Interviewer: The target is a Transposase IS111A/IS1328/IS1533 N-terminal domain-containing protein from Planctomycetia, possibly just one domain of it.

Target sequence: MEFTMSARSDAACFVGIDLHKDTLTACTIAAKGGEITYRKIACVAREKVREFLANLPRPSVVAIETVGFYRWLWTEAELVVDQVLLADARGA

Starting nanobody, numbered sequentially along the chain: DVQLQESGGGLVQAGGSLRLSCAASGSSSDFLMAGWWRQAPGKEREFVARILGDGRTNLADSVKGRFTISIDSAENTLALQMNRLKPEDTAVYYCFAFSSRLYWGQGTQVTVSS

Co-folded model of the target and the binder:
Amino acid sequence: MEFTMSARSDAACFVGIDLHKDTLTACTIAAKGGEITYRKIACVAREKVREFLANLPRPSVVAIETVGFYRWLWTEAELVVDQVLLADARGA
Amino acid sequence: DVQLQESGGGLVQAGGSLRLSCAASGSSSDFLMAGWWRQAPGKEREFVARILGDGRTNLADSVKGRFTISIDSAENTLALQMNRLKPEDTAVYYCFAFSSRLYWGQGTQVTVSS
Repeated sequence: MEFTMSARSDAACFVGIDLHKDTLTACTIAAKGGEITYRKIACVAREKVREFLANLPRPSVVAIETVGFYRWLWTEAELVVDQVLLADARGA
Repeated sequence: DVQLQESGGGLVQAGGSLRLSCAASGSSSDFLMAGWWRQAPGKEREFVARILGDGRTNLADSVKGRFTISIDSAENTLALQMNRLKPEDTAVYYCFAFSSRLYWGQGTQVTVSS
């Protein structure tokens, strides 16, 4: 496995989204200061997911887990964030 | 899932150097960033260094000019070159990698003696 890094370096924040069947957990690392924050959102709460993505500091980079039913989240993110990466974080 | 394993820690005299390495295994992933944090006994974890997608790096003020972070293409590892080590650099050093999740290694001990 190689360390491959594709995120644009001028981002104001970096977000990793760990997607589960019923919830997602967003881990945000700020570009300045490196603060790490977590937020959990129910997947059915589409408006809250859209609001979270739309309110990210910009430029925003979001990495989305490609396990399970992730395409709805990918579609939502592509509308509002500045870069979307797909992460193959397959479970056991 | 991604597993991270640090190596290269040890005991070194003040003024000396060490090179830490971090190997990743598991699922293939594009990372948002990768880097190092450290924790001294009785203290909170503190940021040391990170590397971003275009190769840009950020280092904590306390290590600027002494530490260098890089991707070692020959070994496919994340490296932290630590020069002019001081006793206050004594800590457990943790590798991290960030993609859809924030992954942490188990840590490697660095001890800098006077």

Designer: All the structures and binding effects here are inferred by computation, and none is measured.

Interviewer: The first trial is F98L, in the nanobody's CDR3. What happens?

Designer: Predicted binding is about the same, so the start remains the working design. Leucine keeps phenylalanine's contacts with target F14, C27 and I29 but loses V15 and G16. This hydrophobic patch apparently doesn't require an aromatic ring.

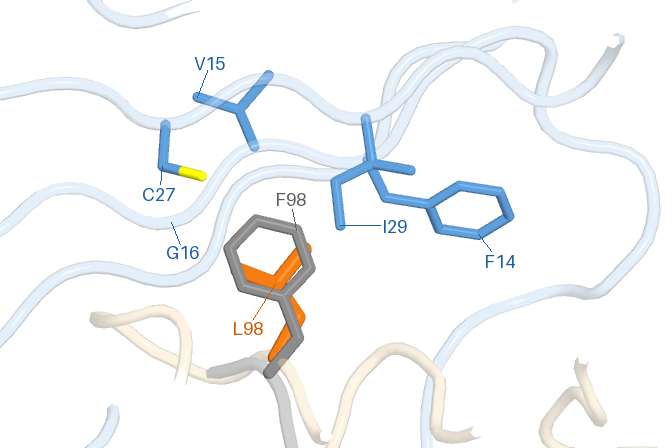
F98L beside target F14, V15, G16, C27 and I29, with the old side chain gray, the new one orange and target residues blue. The close-ups each come from a single predicted structure, whose polar contacts are dashed; the text counts only contacts that most of the models share.

Interviewer: What about F98Y, R101L and L102Q together, all in CDR3?

Designer: The calculation strongly disfavors them and finds no reliable binding arrangement. Previously, R101 made a salt bridge with target D18, and L102 lay against target C27 and I36. Adding polar groups at 98 and 102 may spoil hydrophobic packing, but the edits can't be separated.

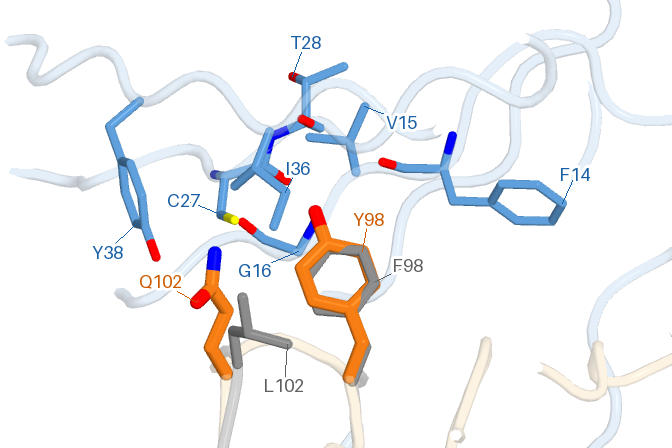
F98Y and L102Q laid onto the earlier design's pose, with target F14, V15, G16, C27, T28, I36 and Y38.

Interviewer: And A34M in CDR1, with R101G?

Designer: Predicted binding is much weaker, again without a trustworthy structure. Methionine needs more room than the alanine that touched target F3, while glycine removes the side chain facing target D18 and may loosen the loop. Either could be responsible.

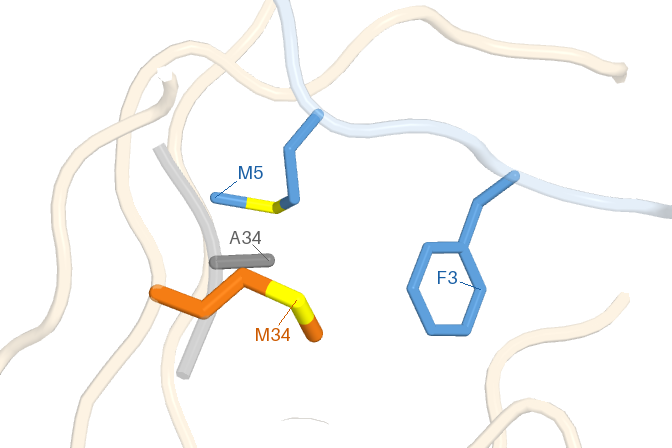
A34M with target F3 and M5.

Interviewer: How does A34L fare with S99D in CDR3?

Designer: Predicted binding is stronger, and this becomes the working design. L34 keeps target F3 and also reaches M5, plausibly filling hydrophobic space. D99 rests against target A87, which serine only grazed. The pair wins despite binder S27 losing hydrogen bonds, though neither edit can claim the credit alone.

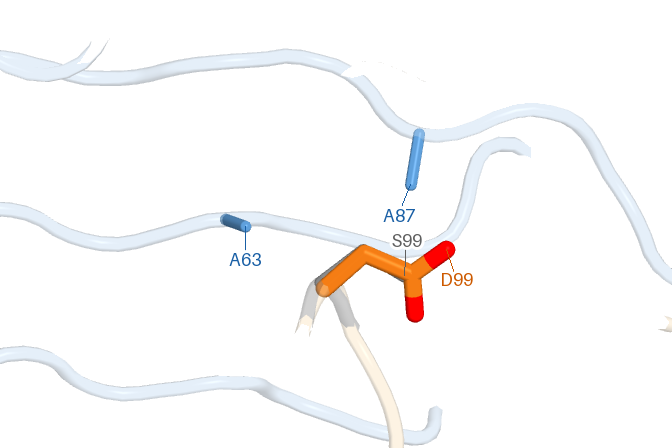
S99D with target A63 and A87.

Interviewer: What does R101V do?

Designer: It leaves predicted binding essentially unchanged and isn't kept. In this working design, arginine touches target D18 and R90 without a salt bridge, its positive charge close to R90's. Valine touches both too, so the charge seems dispensable here.

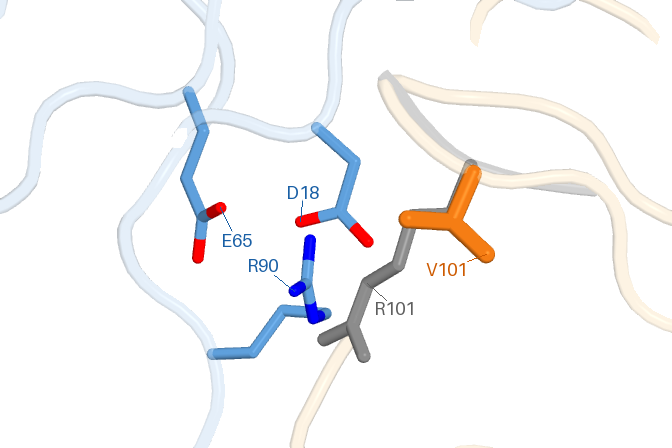
R101V with target D18, E65 and R90.

Interviewer: And L52I, in CDR2?

Designer: The calculation has no real preference, so leucine stays. Isoleucine holds the contact with target F14 and adds A31. A similarly sized hydrophobic side chain seems to do the same job.

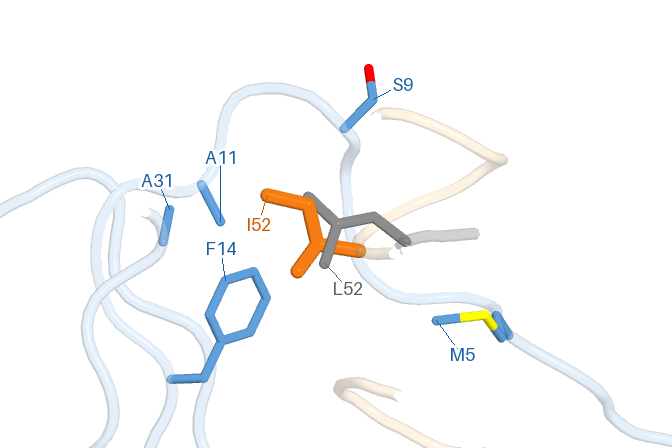
L52I with target M5, S9, A11, F14 and A31.

Interviewer: Suppose S29V in CDR1 joins F98L and D99S.

Designer: That combination is favored by the calculation, and all three edits carry forward. V29 lightly touches target A87 as well as T4. L98 sits on target F14, C27 and I29, and the restored S99 loosens its contact with A87. Binder A24 and S100 gain backbone hydrogen bonds to target M1 and D18. F98L alone was neutral earlier, so the benefit may lie in the other edits or the combination.

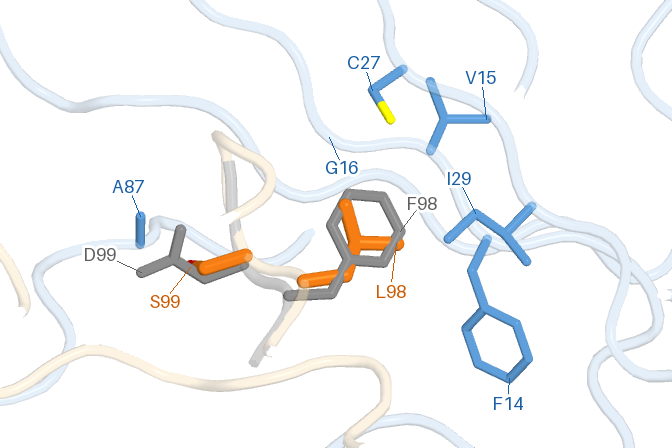
F98L and D99S with target F14, V15, G16, C27, I29 and A87.

Interviewer: What comes of L52D with R101Y?

Designer: Predicted binding is far weaker. In the current working design, R101 forms salt bridges with target D18 and E65, whereas tyrosine merely lies against D18 and R90. Aspartate still touches target F14, but places a charge against a nonpolar ring. Both changes could be costly.

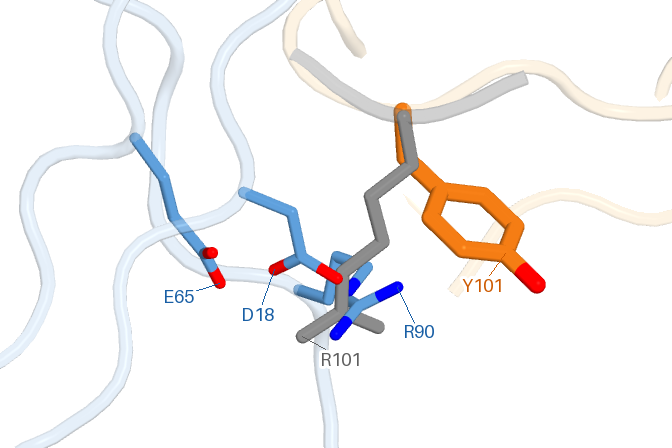
R101Y with target D18, E65 and R90.

Interviewer: How about L98T by itself?

Designer: It is heavily disfavored by the calculation, and no dependable pose emerges. Threonine is shorter and more polar than leucine, so it probably can't cover target F14, C27 and I29.

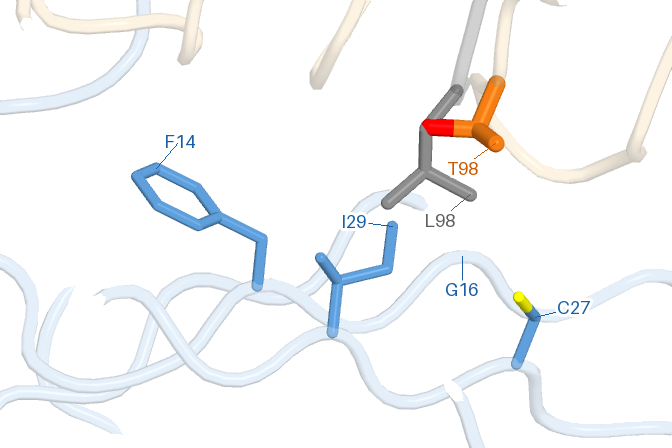
L98T with target F14, G16, C27 and I29.

Interviewer: And L98W, with G26W in CDR1?

Designer: Predicted binding becomes much weaker. W98 reaches target V15, G16 and A63 but loses C27, while W26 finds no stable partner where glycine brushed target M1. The nanobody shifts, and its A24 loses the backbone bond to M1. The added bulk may displace the interface.

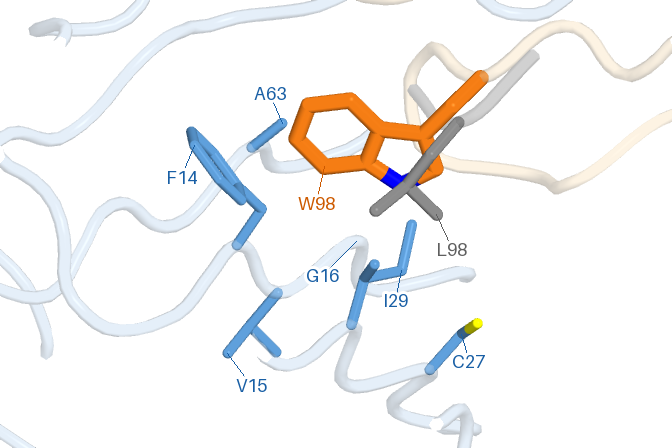
L98W with target F14, V15, G16, C27, I29 and A63.

Interviewer: What happens with S28N, in CDR1?

Designer: Predicted binding is stronger, making this the working design. Serine skimmed target M1 and D88, and asparagine skims M1, E2 and T4. Elsewhere, binder M33 gains contact with target A31 and G33, while binder R50 loses its packing against A31. These small changes don't clearly explain the gain.

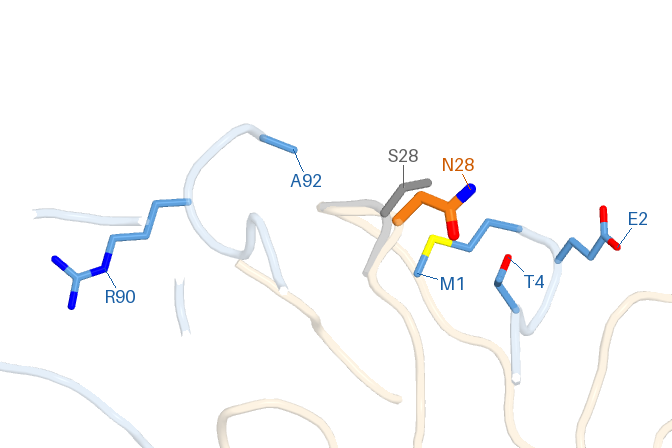
S28N with target M1, E2, T4, R90 and A92.

Interviewer: And S99K?

Designer: The calculation disfavors it by a wide margin. Lysine presses against target A87, while binder A24 and S27 lose their hydrogen bonds to target M1 and A89. Aspartate also touched A87, in a favored design, so lysine's length or positive charge is the likelier problem.

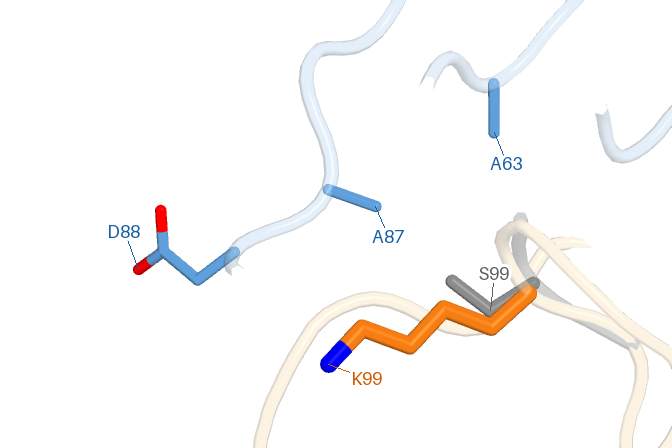
S99K with target A63, A87 and D88.

Interviewer: What about D30T, L32N and L34A, all in CDR1?

Designer: Together they make predicted binding much weaker. T30 touches target T4, giving up aspartate's hydrogen bonds to S6. N32 keeps target F14 and bonds to the V15 backbone, but loses A63. A34 still touches target F3 and M5. The new hydrogen bond may be poor compensation, though no single edit can be blamed.

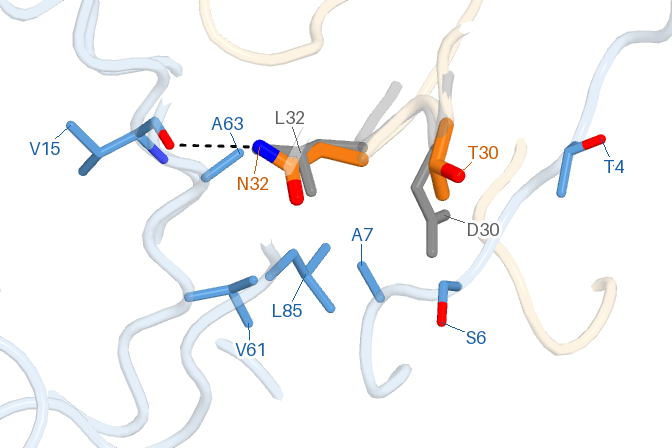
L32N and D30T with target T4, S6, A7, V15, V61, A63 and L85.

Interviewer: How does L52I do alongside Y103K in CDR3?

Designer: Predicted binding is weaker. I52 stays on target F14, but lysine loses tyrosine's faint contact with target A89, and binder D1 and S27 lose their hydrogen bonds to that residue. Since L52I was neutral earlier, Y103K is the likelier cause.

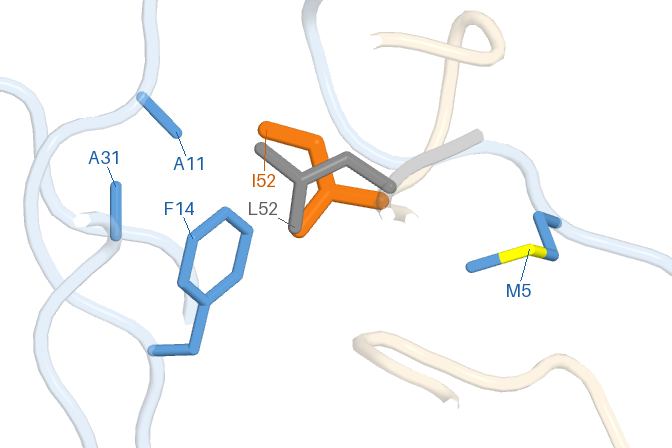
L52I with target M5, A11, F14 and A31.

Interviewer: Take G26A, D30E and L102F together.

Designer: They are strongly disfavored by the calculation. A26 grazes target E2 instead of M1. E30 keeps a hydrogen bond to target S6 but loses the one to its backbone, along with the L85 contact. F102 keeps target C27 and trades I36 for Y38. The cost could be shared among them.

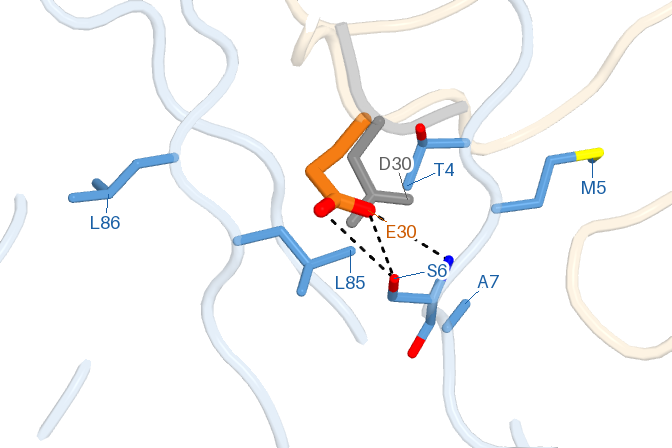
D30E with target T4, M5, S6, A7, L85 and L86.

Interviewer: And D30E alone?

Designer: Predicted binding is weaker, though less drastically. Glutamate again bonds to target S6 while losing its backbone and the packing against S6 and L85. The charge is unchanged, so aspartate's shorter reach seems to be what fits.

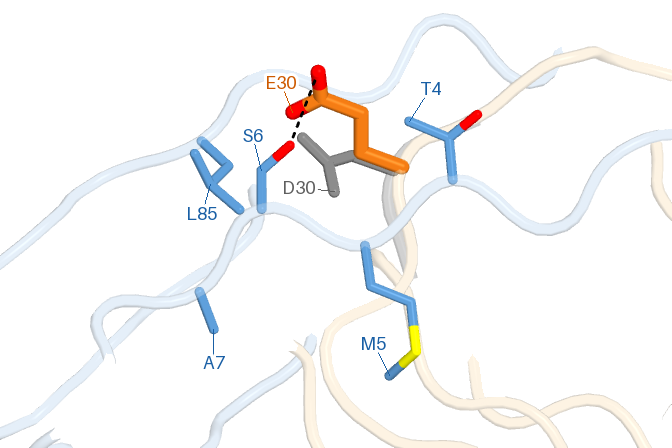
D30E with target T4, M5, S6, A7 and L85.

Interviewer: What does L52E do?

Designer: It makes predicted binding far weaker. Glutamate still meets target F14, but the nanobody shifts and loses backbone bonds to target M1 and A89. Together with the aspartate and isoleucine results, this suggests that the site prefers a hydrophobic side chain to an acid.

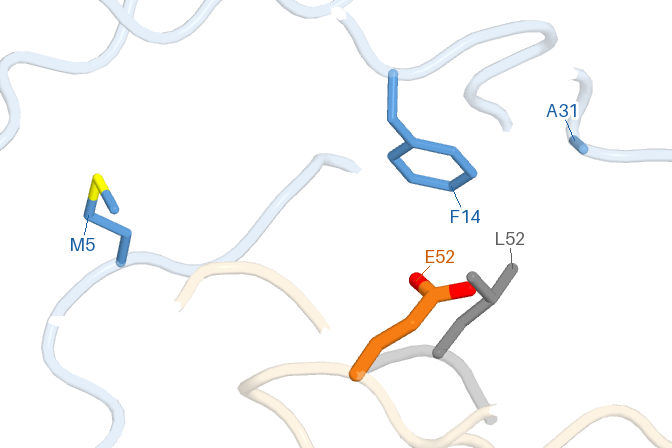
L52E with target M5, F14 and A31.

Interviewer: How about F31R and L32V in CDR1, with L98W?

Designer: The calculation strongly disfavors that set, and the pose moves. R31 hydrogen-bonds to target E2 and T4 but abandons phenylalanine's packing on M1 and F3. V32 leaves target F14 and A63 for M5, A7 and L85, while W98 reaches A63 and loses C27. Both tryptophan variants at 98 shift, which casts suspicion on its size without isolating it.

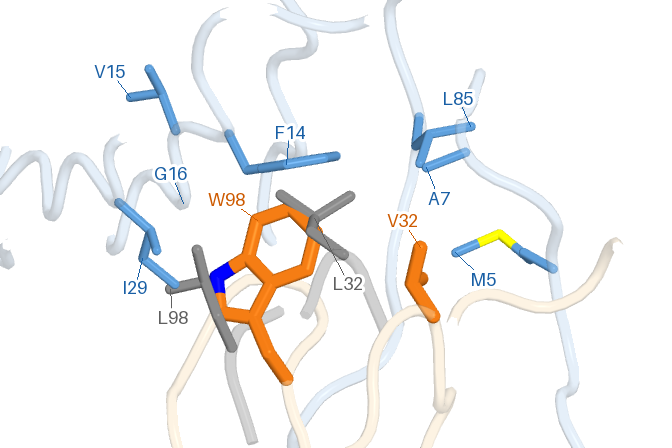
L98W and L32V with target M5, A7, F14, V15, G16, I29 and L85.

Interviewer: And D54R in CDR2, with L102M?

Designer: Predicted binding is much weaker. Arginine loses aspartate's contact with target S9 and only brushes S6. Methionine keeps target C27 and I36 and adds I29, yet the nanobody shifts, losing backbone bonds to target M1 and A89. Which edit drives that is unclear.

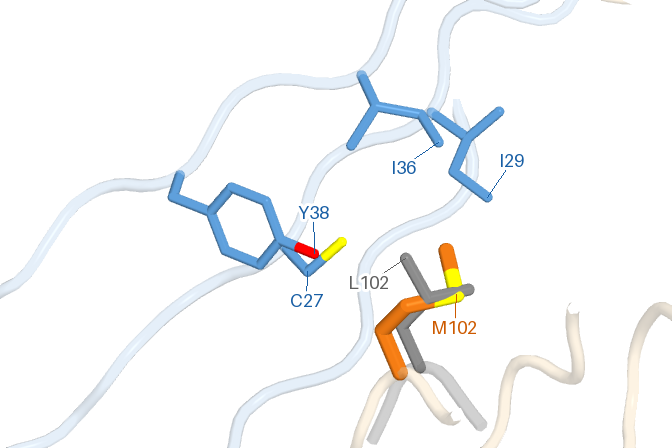
L102M with target C27, I29, I36 and Y38.

Interviewer: Which design comes out best overall?

Designer: The one carrying S28N, S29V, A34L and F98L. Its predicted binding is much stronger than the start's, and its interface is modelled with confidence.

Final sequence: DVQLQESGGGLVQAGGSLRLSCAASGSNVDFLMLGWWRQAPGKEREFVARILGDGRTNLADSVKGRFTISIDSAENTLALQMNRLKPEDTAVYYCFALSSRLYWGQGTQVTVSS

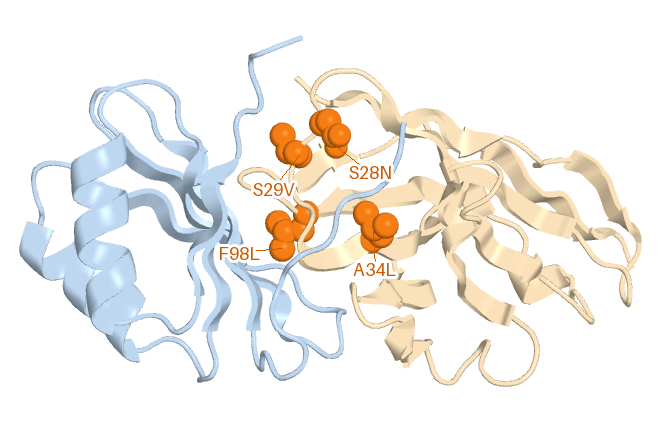
The whole final complex, with the target pale blue, the binder pale orange and side chains that differ from the start as orange spheres.

Interviewer: So what does this target want from a binder?

Designer: The predictions favor hydrophobic cover around target F14: leucine or phenylalanine at binder 98, leucine or isoleucine at 52, and L32 and M33 alongside. Binder F31 and L34 pack against the target's N-terminal stretch around F3, and L102 covers target C27 and I36.

Among polar residues, they favor the short D30 at target S6, and N28. Binder R101 pairs with target D18 and E65, although valine was tolerated in an earlier design. Backbone bonds to target M1 and A89 often disappear in disfavored variants, so they look worth preserving.

The calculation argues against acids at binder 52, threonine at 98, lysine at 99 and glutamate at 30. Tryptophan at 98 and lysine at 103 also look unfavorable, though they appear only alongside other edits.